# Mutating a minibinder against a Vibrionaceae 4,5-dioxygenase

A lysine on a loop of the 4,5-dioxygenase from Vibrionaceae stood out in this binding site, where two tyrosines and an aspartate of a 65-residue minibinder converged on it. All structures and binding changes described here came from computation, not from experiments.

Target sequence: MQLNENRQYPQNLHHHYHAHVYFDSSSAAFAQQLRESIHHQLGVEIGRFHRKKVGPHTMWSYQILFQKNNFDTVVNWLELQRKHLSILIHGVTGDDYLDHTDNAYWLGESVELDLSAFTASPKMT

Starting binder: MSKAEEERAYDIAYDAFMAQKAKRGKPPPVPEAKAEALKVLGKVLPEKQAEYIWQLLFEDHYINY

Folding the sequences together gives this model.
Amino acid sequence: MQLNENRQYPQNLHHHYHAHVYFDSSSAAFAQQLRESIHHQLGVEIGRFHRKKVGPHTMWSYQILFQKNNFDTVVNWLELQRKHLSILIHGVTGDDYLDHTDNAYWLGESVELDLSAFTASPKMT
Amino acid sequence: MSKAEEERAYDIAYDAFMAQKAKRGKPPPVPEAKAEALKVLGKVLPEKQAEYIWQLLFEDHYINY
Repeated sequence: MQLNENRQYPQNLHHHYHAHVYFDSSSAAFAQQLRESIHHQLGVEIGRFHRKKVGPHTMWSYQILFQKNNFDTVVNWLELQRKHLSILIHGVTGDDYLDHTDNAYWLGESVELDLSAFTASPKMT
Repeated sequence: MSKAEEERAYDIAYDAFMAQKAKRGKPPPVPEAKAEALKVLGKVLPEKQAEYIWQLLFEDHYINY
């Protein structure tokens, strides 16, 4: 098995998930329309619409929170509706670095993440 | 506070945060980020509103990944 990069279908291996929908100035109108559709059709919790780079995200984005019991529904819906937008899907396990590397999957093209905030070792290591 | 006022206030705090981050090469420690955000926001907002804007910035850059 090669290193787990962005080459696999999303797998439902965790209990809690975030998705991040990436966009820019040229796709912001569609990203906003998509966000409204996510709210109305999936009913999941959605974060604020960022026209700025926040945290590790190097494009504009918004966050979606979902769980193991609706993973297949959410991921399948996003793949069908996202058009050209890239979407990061990752587990929420308590290990942010792992969650944005080995526990991460991509719909569409991957976006390079700023992982520098996650490189600090735990005190016990 | 209106949405437009909130967005302008957030931009002020964001610019201060990003200046700190640029100088360090990584996000500043939370106490330093908070102190700077409240300093710049205090010039344009009452304390309670400044703390609300700080909370949004804090969640975006230290919590919600």

That lysine, target K52, met Y10, D11 and Y14 of the binder's first helix. From the same helix, K21 formed a salt bridge with target D114. Binder D60 and H61, in the third helix, lay against the target's R48–G55 loop, and the C-terminal Y65 reached a group of target histidines. Each variant was compared with the parent sequence, meaning the best design up to that point.

## D60->L + H61->K

D60->L + H61->K was predicted to destabilize the complex severely. Binder D60 had formed a salt bridge with target R48 and touched H50 and V54, while H61 had hydrogen-bonded to the target's G55 backbone. The variant could not be placed reliably, perhaps because it lost an acid and added a base beside a positively charged loop.

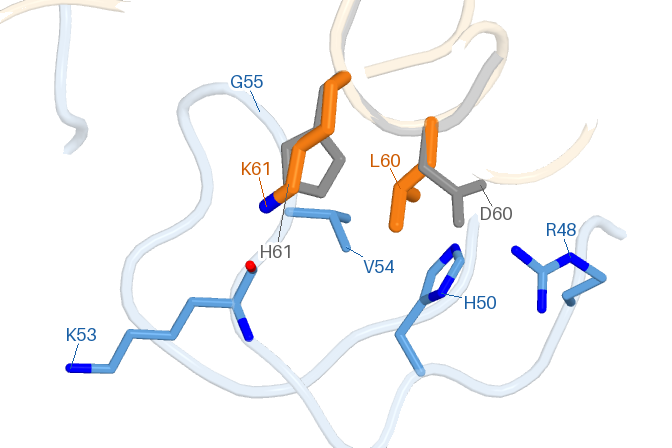
D60->L + H61->K is overlaid on the parent's pose near target R48, H50 and V54, with old side chains gray, new ones orange and target residues blue. Throughout, dashed lines are the polar contacts of just the one model drawn; only those that persist from model to model count as bonds in the text.

## Y14->E + Y65->T

This pair came out far behind in the prediction. Binder Y14 had rested against target K52 and hydrogen-bonded to the K53 backbone, and Y65 had contacted target P56, D96, H100 and F118. With both rings gone, no dependable binding mode emerged, and either mutation could have been responsible.

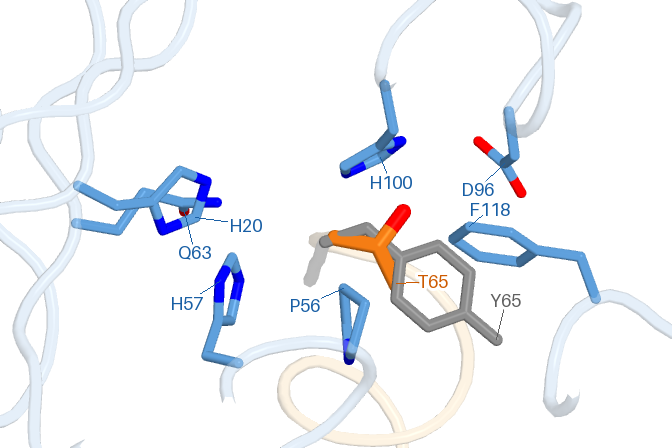
Y65->T is shown with target P56, H100 and F118.

## R24->Y + H61->D

R24->Y + H61->D was predicted to boost binding. Position 24, in the first helix, had no lasting target contact with either side chain. D61 kept the histidine's contacts with target V54 and G55. Elsewhere, binder K26 reached target S116, and Y65 gained G55 and A117 but lost a hydrogen bond to H57. These shifts did not clearly explain the gain. The variant became the parent sequence.

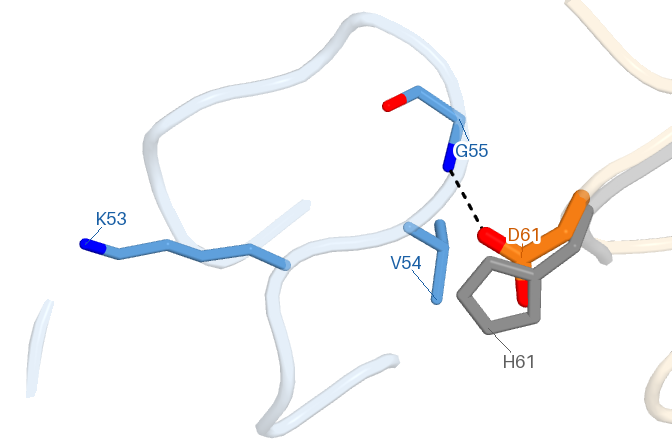
H61->D is shown beside target K53, V54 and G55.

## Y65->L

Y65->L was predicted to stabilize the complex, and it was carried forward. The terminal leucine kept nonpolar contact with target P56 and F118 and a backbone hydrogen bond to H90, but gave up the tyrosine's other contacts. A compact hydrophobic side chain may suit the proline and phenylalanine better than a bulky ring with a hydroxyl. More contacts need not mean a better fit.

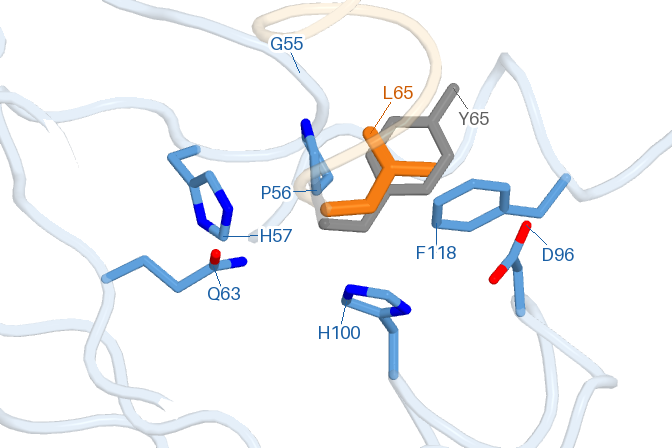
Y65->L is shown near target P56, D96 and F118.

## D61->H

Restoring the histidine was predicted to be harmless but no help, so the parent sequence stayed. Both residues touched target V54 and hydrogen-bonded to the G55 backbone, although binder K26 lost target S116. This tie hinted that the earlier gain owed more to Y24 than to D61.

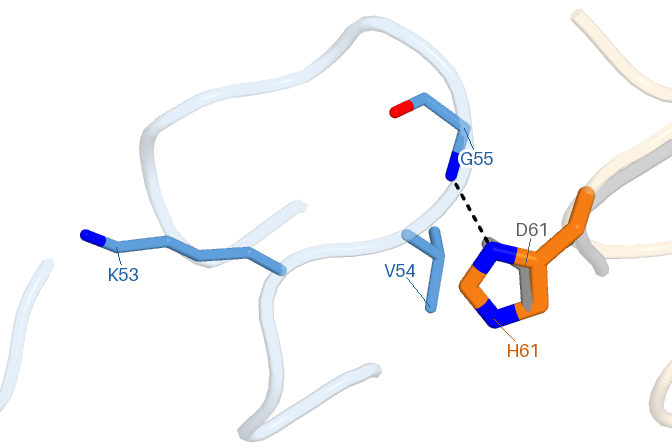
D61->H is shown next to target V54 and G55.

## K21->G

The prediction had K21->G impairing binding sharply. Glycine erased the salt bridge to target D114, and a new hydrogen bond from the backbone of binder N64 to target Q63 did not compensate. The lost charge pair probably mattered, though glycine may also have loosened the first helix.

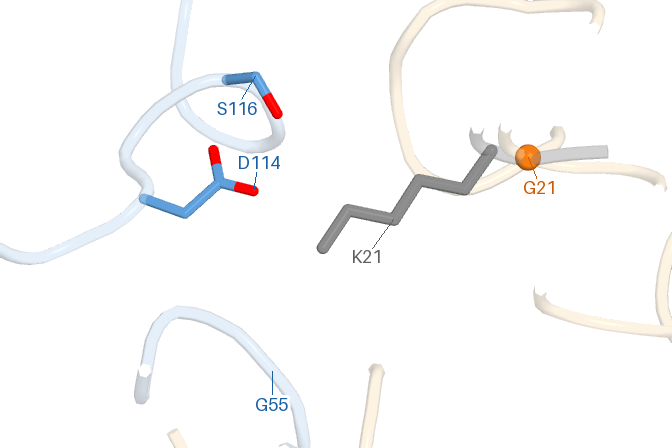
K21->G is shown with target D114 and S116.

## N64->H + L65->A

These two tail mutations were predicted to diminish binding greatly. Binder H64 settled against target Q63, which the asparagine had only grazed. A65 still touched target P56 and F118, and its backbone bonded to H20, H90 and H100. A methyl group may have filled too little space, but the histidine's effect could not be separated.

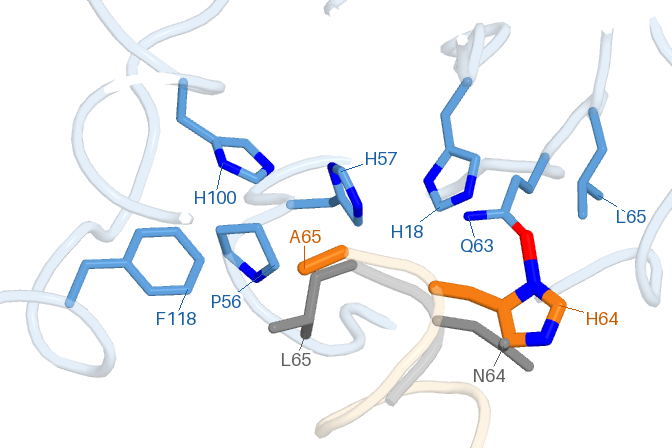
N64->H + L65->A is shown near target P56, Q63 and F118.

## G25->T + L65->Y

G25->T + L65->Y fell far behind in the prediction. Binder position 25, in the loop after the first helix, only brushed target S116 before and after. Y65 regained its broad contacts, but the K21 salt bridge to target D114 and the K26 contact with S116 disappeared. Threonine may have distorted a turn that relied on glycine's flexibility.

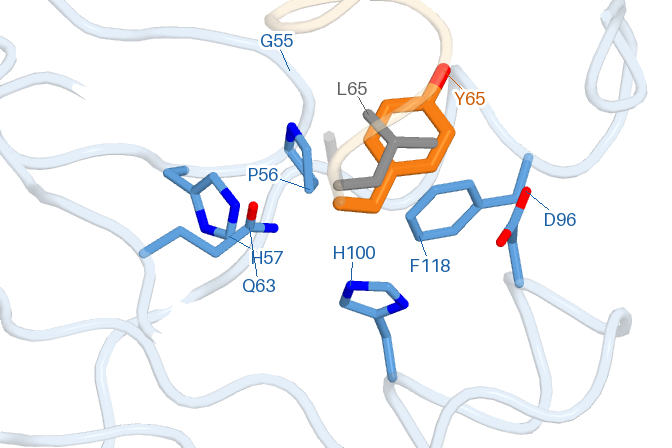
L65->Y is shown with target P56, H57, H100 and F118.

## Q55->E + L65->Y

This combination was predicted to be very harmful. Binder position 55, in the third helix, made no consistent target contact as either residue, while Y65 again spread over target G55, P56, D96, H100 and F118. The direction agreed with the earlier preference for leucine, but the contacts left the size of the drop unexplained.

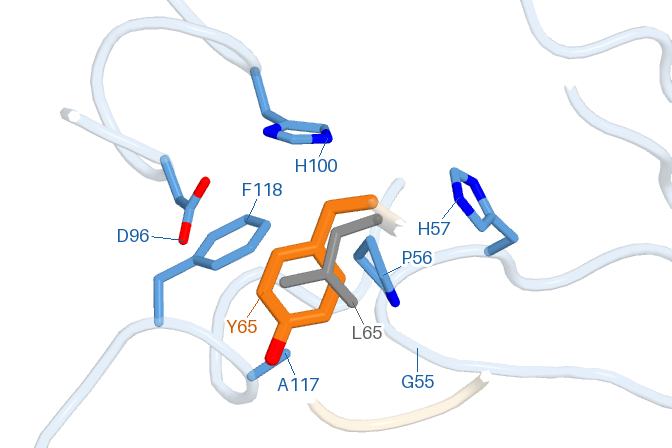
L65->Y is shown near target P56, D96 and A117.

## Y10->T + L65->Y

A large loss of binding was predicted for Y10->T + L65->Y. Binder Y10 had leaned on target K52, and L65 on P56 and F118. The variant had no trustworthy placement. Threonine was probably too short to cover the lysine, though the terminal mutation may have contributed.

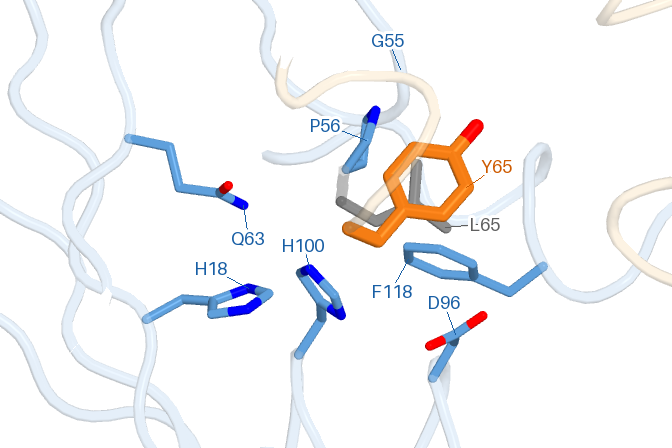
L65->Y is shown among target G55, P56 and F118.

## D60->S + L65->G

D60->S + L65->G was predicted to destabilize the complex badly, and its position on the target was uncertain. Serine lacked the charge that had paired with target R48, and glycine offered no side chain to P56 and F118. Two anchors were plausibly weakened at once.

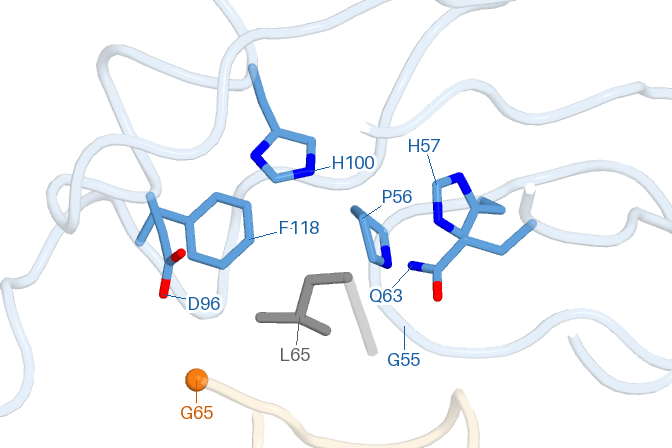
L65->G is overlaid on the parent's pose near target P56 and F118.

## A9->G + D61->M

A9->G + D61->M came out ahead in the prediction and became the parent sequence. Position 9, in the first helix, had no stable target contact either way. M61 gave up the hydrogen bond to target G55 but stayed against V54, a natural partner for a flexible nonpolar chain. Binder P27 gained target A120, while K26 lost S116. Neither mutation was tested alone.

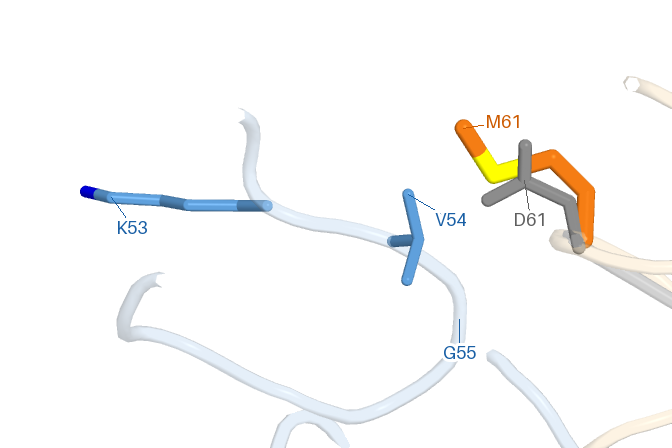
D61->M is shown beside target V54 and G55.

## Y10->D + G25->N

The prediction marked this pair as harmful. Binder D10 formed a salt bridge with target R48, but the tyrosine's contact with K52 vanished, as did the D11 salt bridge to that lysine. N25, like the glycine, just skimmed target S116. The new charge pair may have been a poor trade for the hold on K52.

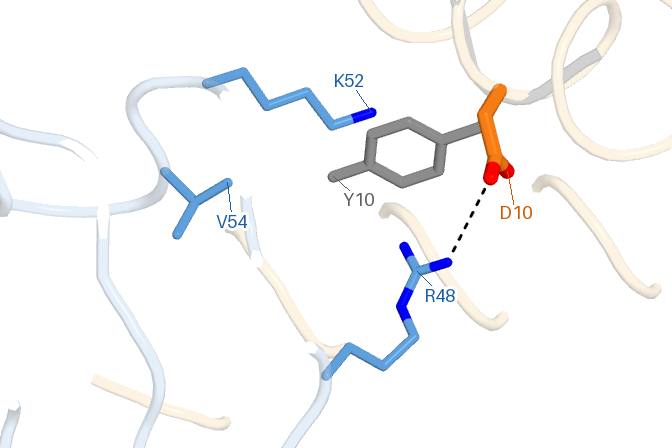
Y10->D is shown with target R48, K52 and V54.

## Y14->R

Y14->R was predicted to diminish binding steeply. Arginine preserved the contact with target K52 and the hydrogen bond to the K53 backbone, but lost the tyrosine's packing against K53. An aromatic ring can lie along a lysine's hydrocarbon stem, whereas arginine probably brought unwelcome positive charge near both lysines.

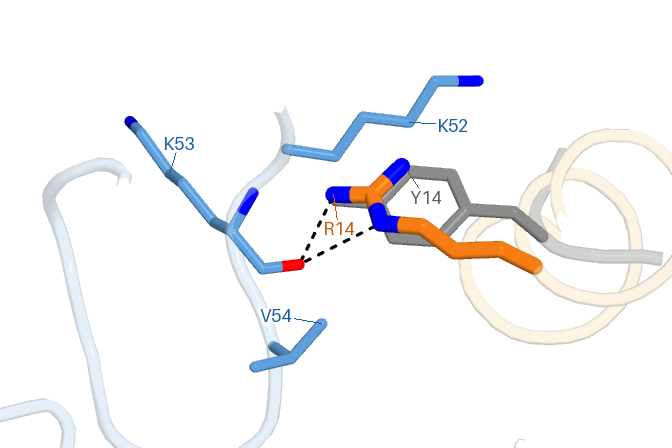
Y14->R is shown beside target K52 and K53.

## G9->A + L65->Y

Reverting both positions was predicted to impair binding. Binder A9, like the glycine, stayed clear of the target. Y65 added contacts with target H100 and the A117 backbone, while binder Y14 lost its packing against K53. The result again fitted a preference for terminal leucine, without isolating it.

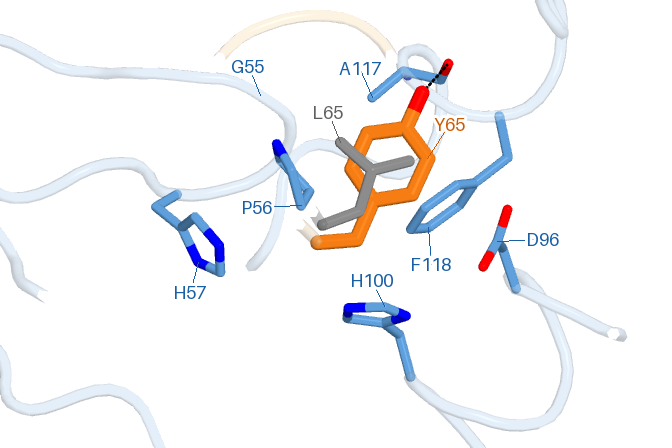
L65->Y is shown with target H100, A117 and F118.

## D60->Y + M61->W

These aromatic mutations landed far behind in the prediction. Binder Y60 touched target R48, H50 and V54 but could form no salt bridge, and W61 spread across K53, V54 and G55. Binder Y10 and P27 lost target K52 and A120, respectively. The added bulk apparently could not replace the acid and may have disturbed the fit.

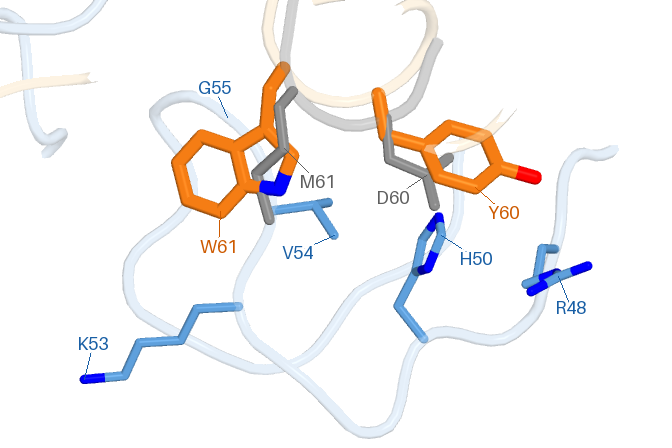
D60->Y + M61->W is shown against target R48, H50, K53 and V54.

## Y14->H + L56->S

Y14->H + L56->S was predicted to destabilize the complex. Binder H14 kept target K52 and the backbone hydrogen bond but no longer lay against K53, perhaps because its ring was smaller. Position 56, in the third helix, only skirted target R48 as either residue, so any cost from serine may have arisen within the binder.

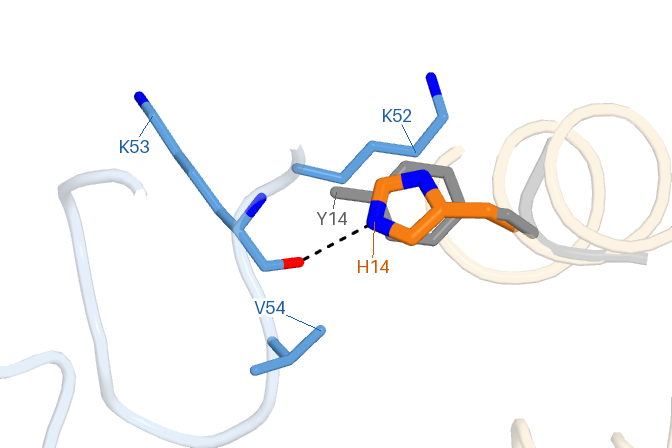
Y14->H is shown near target K52 and K53.

## I63->W

I63->W left predicted binding essentially unchanged and was not kept. At the end of the third helix, isoleucine had scarcely reached target K123. Tryptophan rested on P122 and K123, and its backbone hydrogen-bonded to K123. Binder P27 lost target A120, which may have offset these gains.

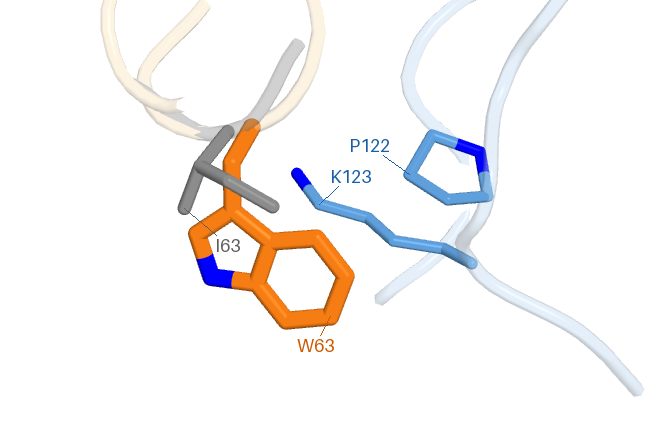
I63->W is shown with target P122 and K123.

## D11->E + D60->G

This pair was predicted to impair binding severely. Binder E11 kept the charge but not the salt bridge to target K52. G60 exchanged the R48 salt bridge and its other contacts for a backbone hydrogen bond to target G55. The binder shifted, and Y14 lost target K52 and its hydrogen bond to K53. Losing both salt bridges plausibly unseated it.

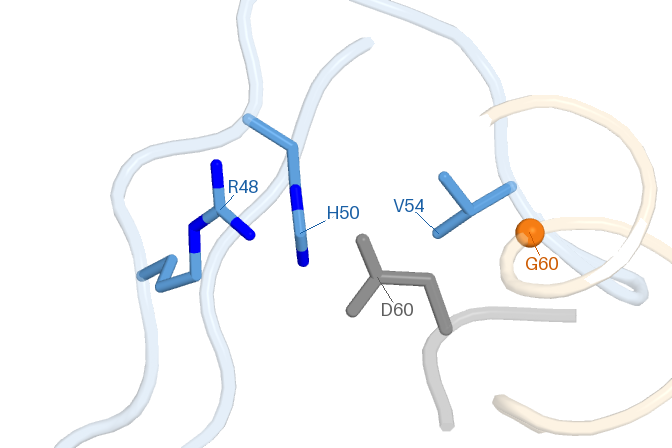
D60->G is shown near target R48, H50 and V54.

## The resulting design

The best design carried A9->G + R24->Y + H61->M + Y65->L. It came out far ahead of the starting binder in the prediction, with a confidently modelled interface.

Final binder: MSKAEEERGYDIAYDAFMAQKAKYGKPPPVPEAKAEALKVLGKVLPEKQAEYIWQLLFEDMYINL

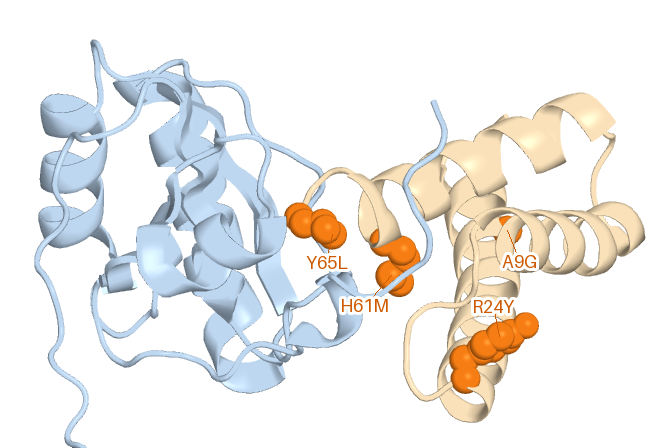
The final complex is shown with the target pale blue, the binder pale orange and side chains that differ from the start as orange spheres.

## What this target wants from a binder

The predictions favored tyrosines at binder positions 10 and 14 and aspartate at 11, gathered around target K52. They also favored lysine at 21 opposite target D114, and aspartate at 60 opposite R48. Every variant that replaced D60 fared far worse, though each carried a second mutation.

At the C-terminus, leucine was preferred to tyrosine, with its side chain against target P56, D96 and F118 and its backbone bonded to H20, H57 and H100. Binder position 61, against target V54, accepted histidine, aspartate or methionine. Binder P27 covered target S116, A117 and A120, and Y62 also met A120. G9 and Y24 accompanied predicted gains without steady target contacts.

The predictions argued against arginine at 14, glycine at 21 and, less directly, very small residues at 65. They did not reward extra bulk merely for touching more of the target.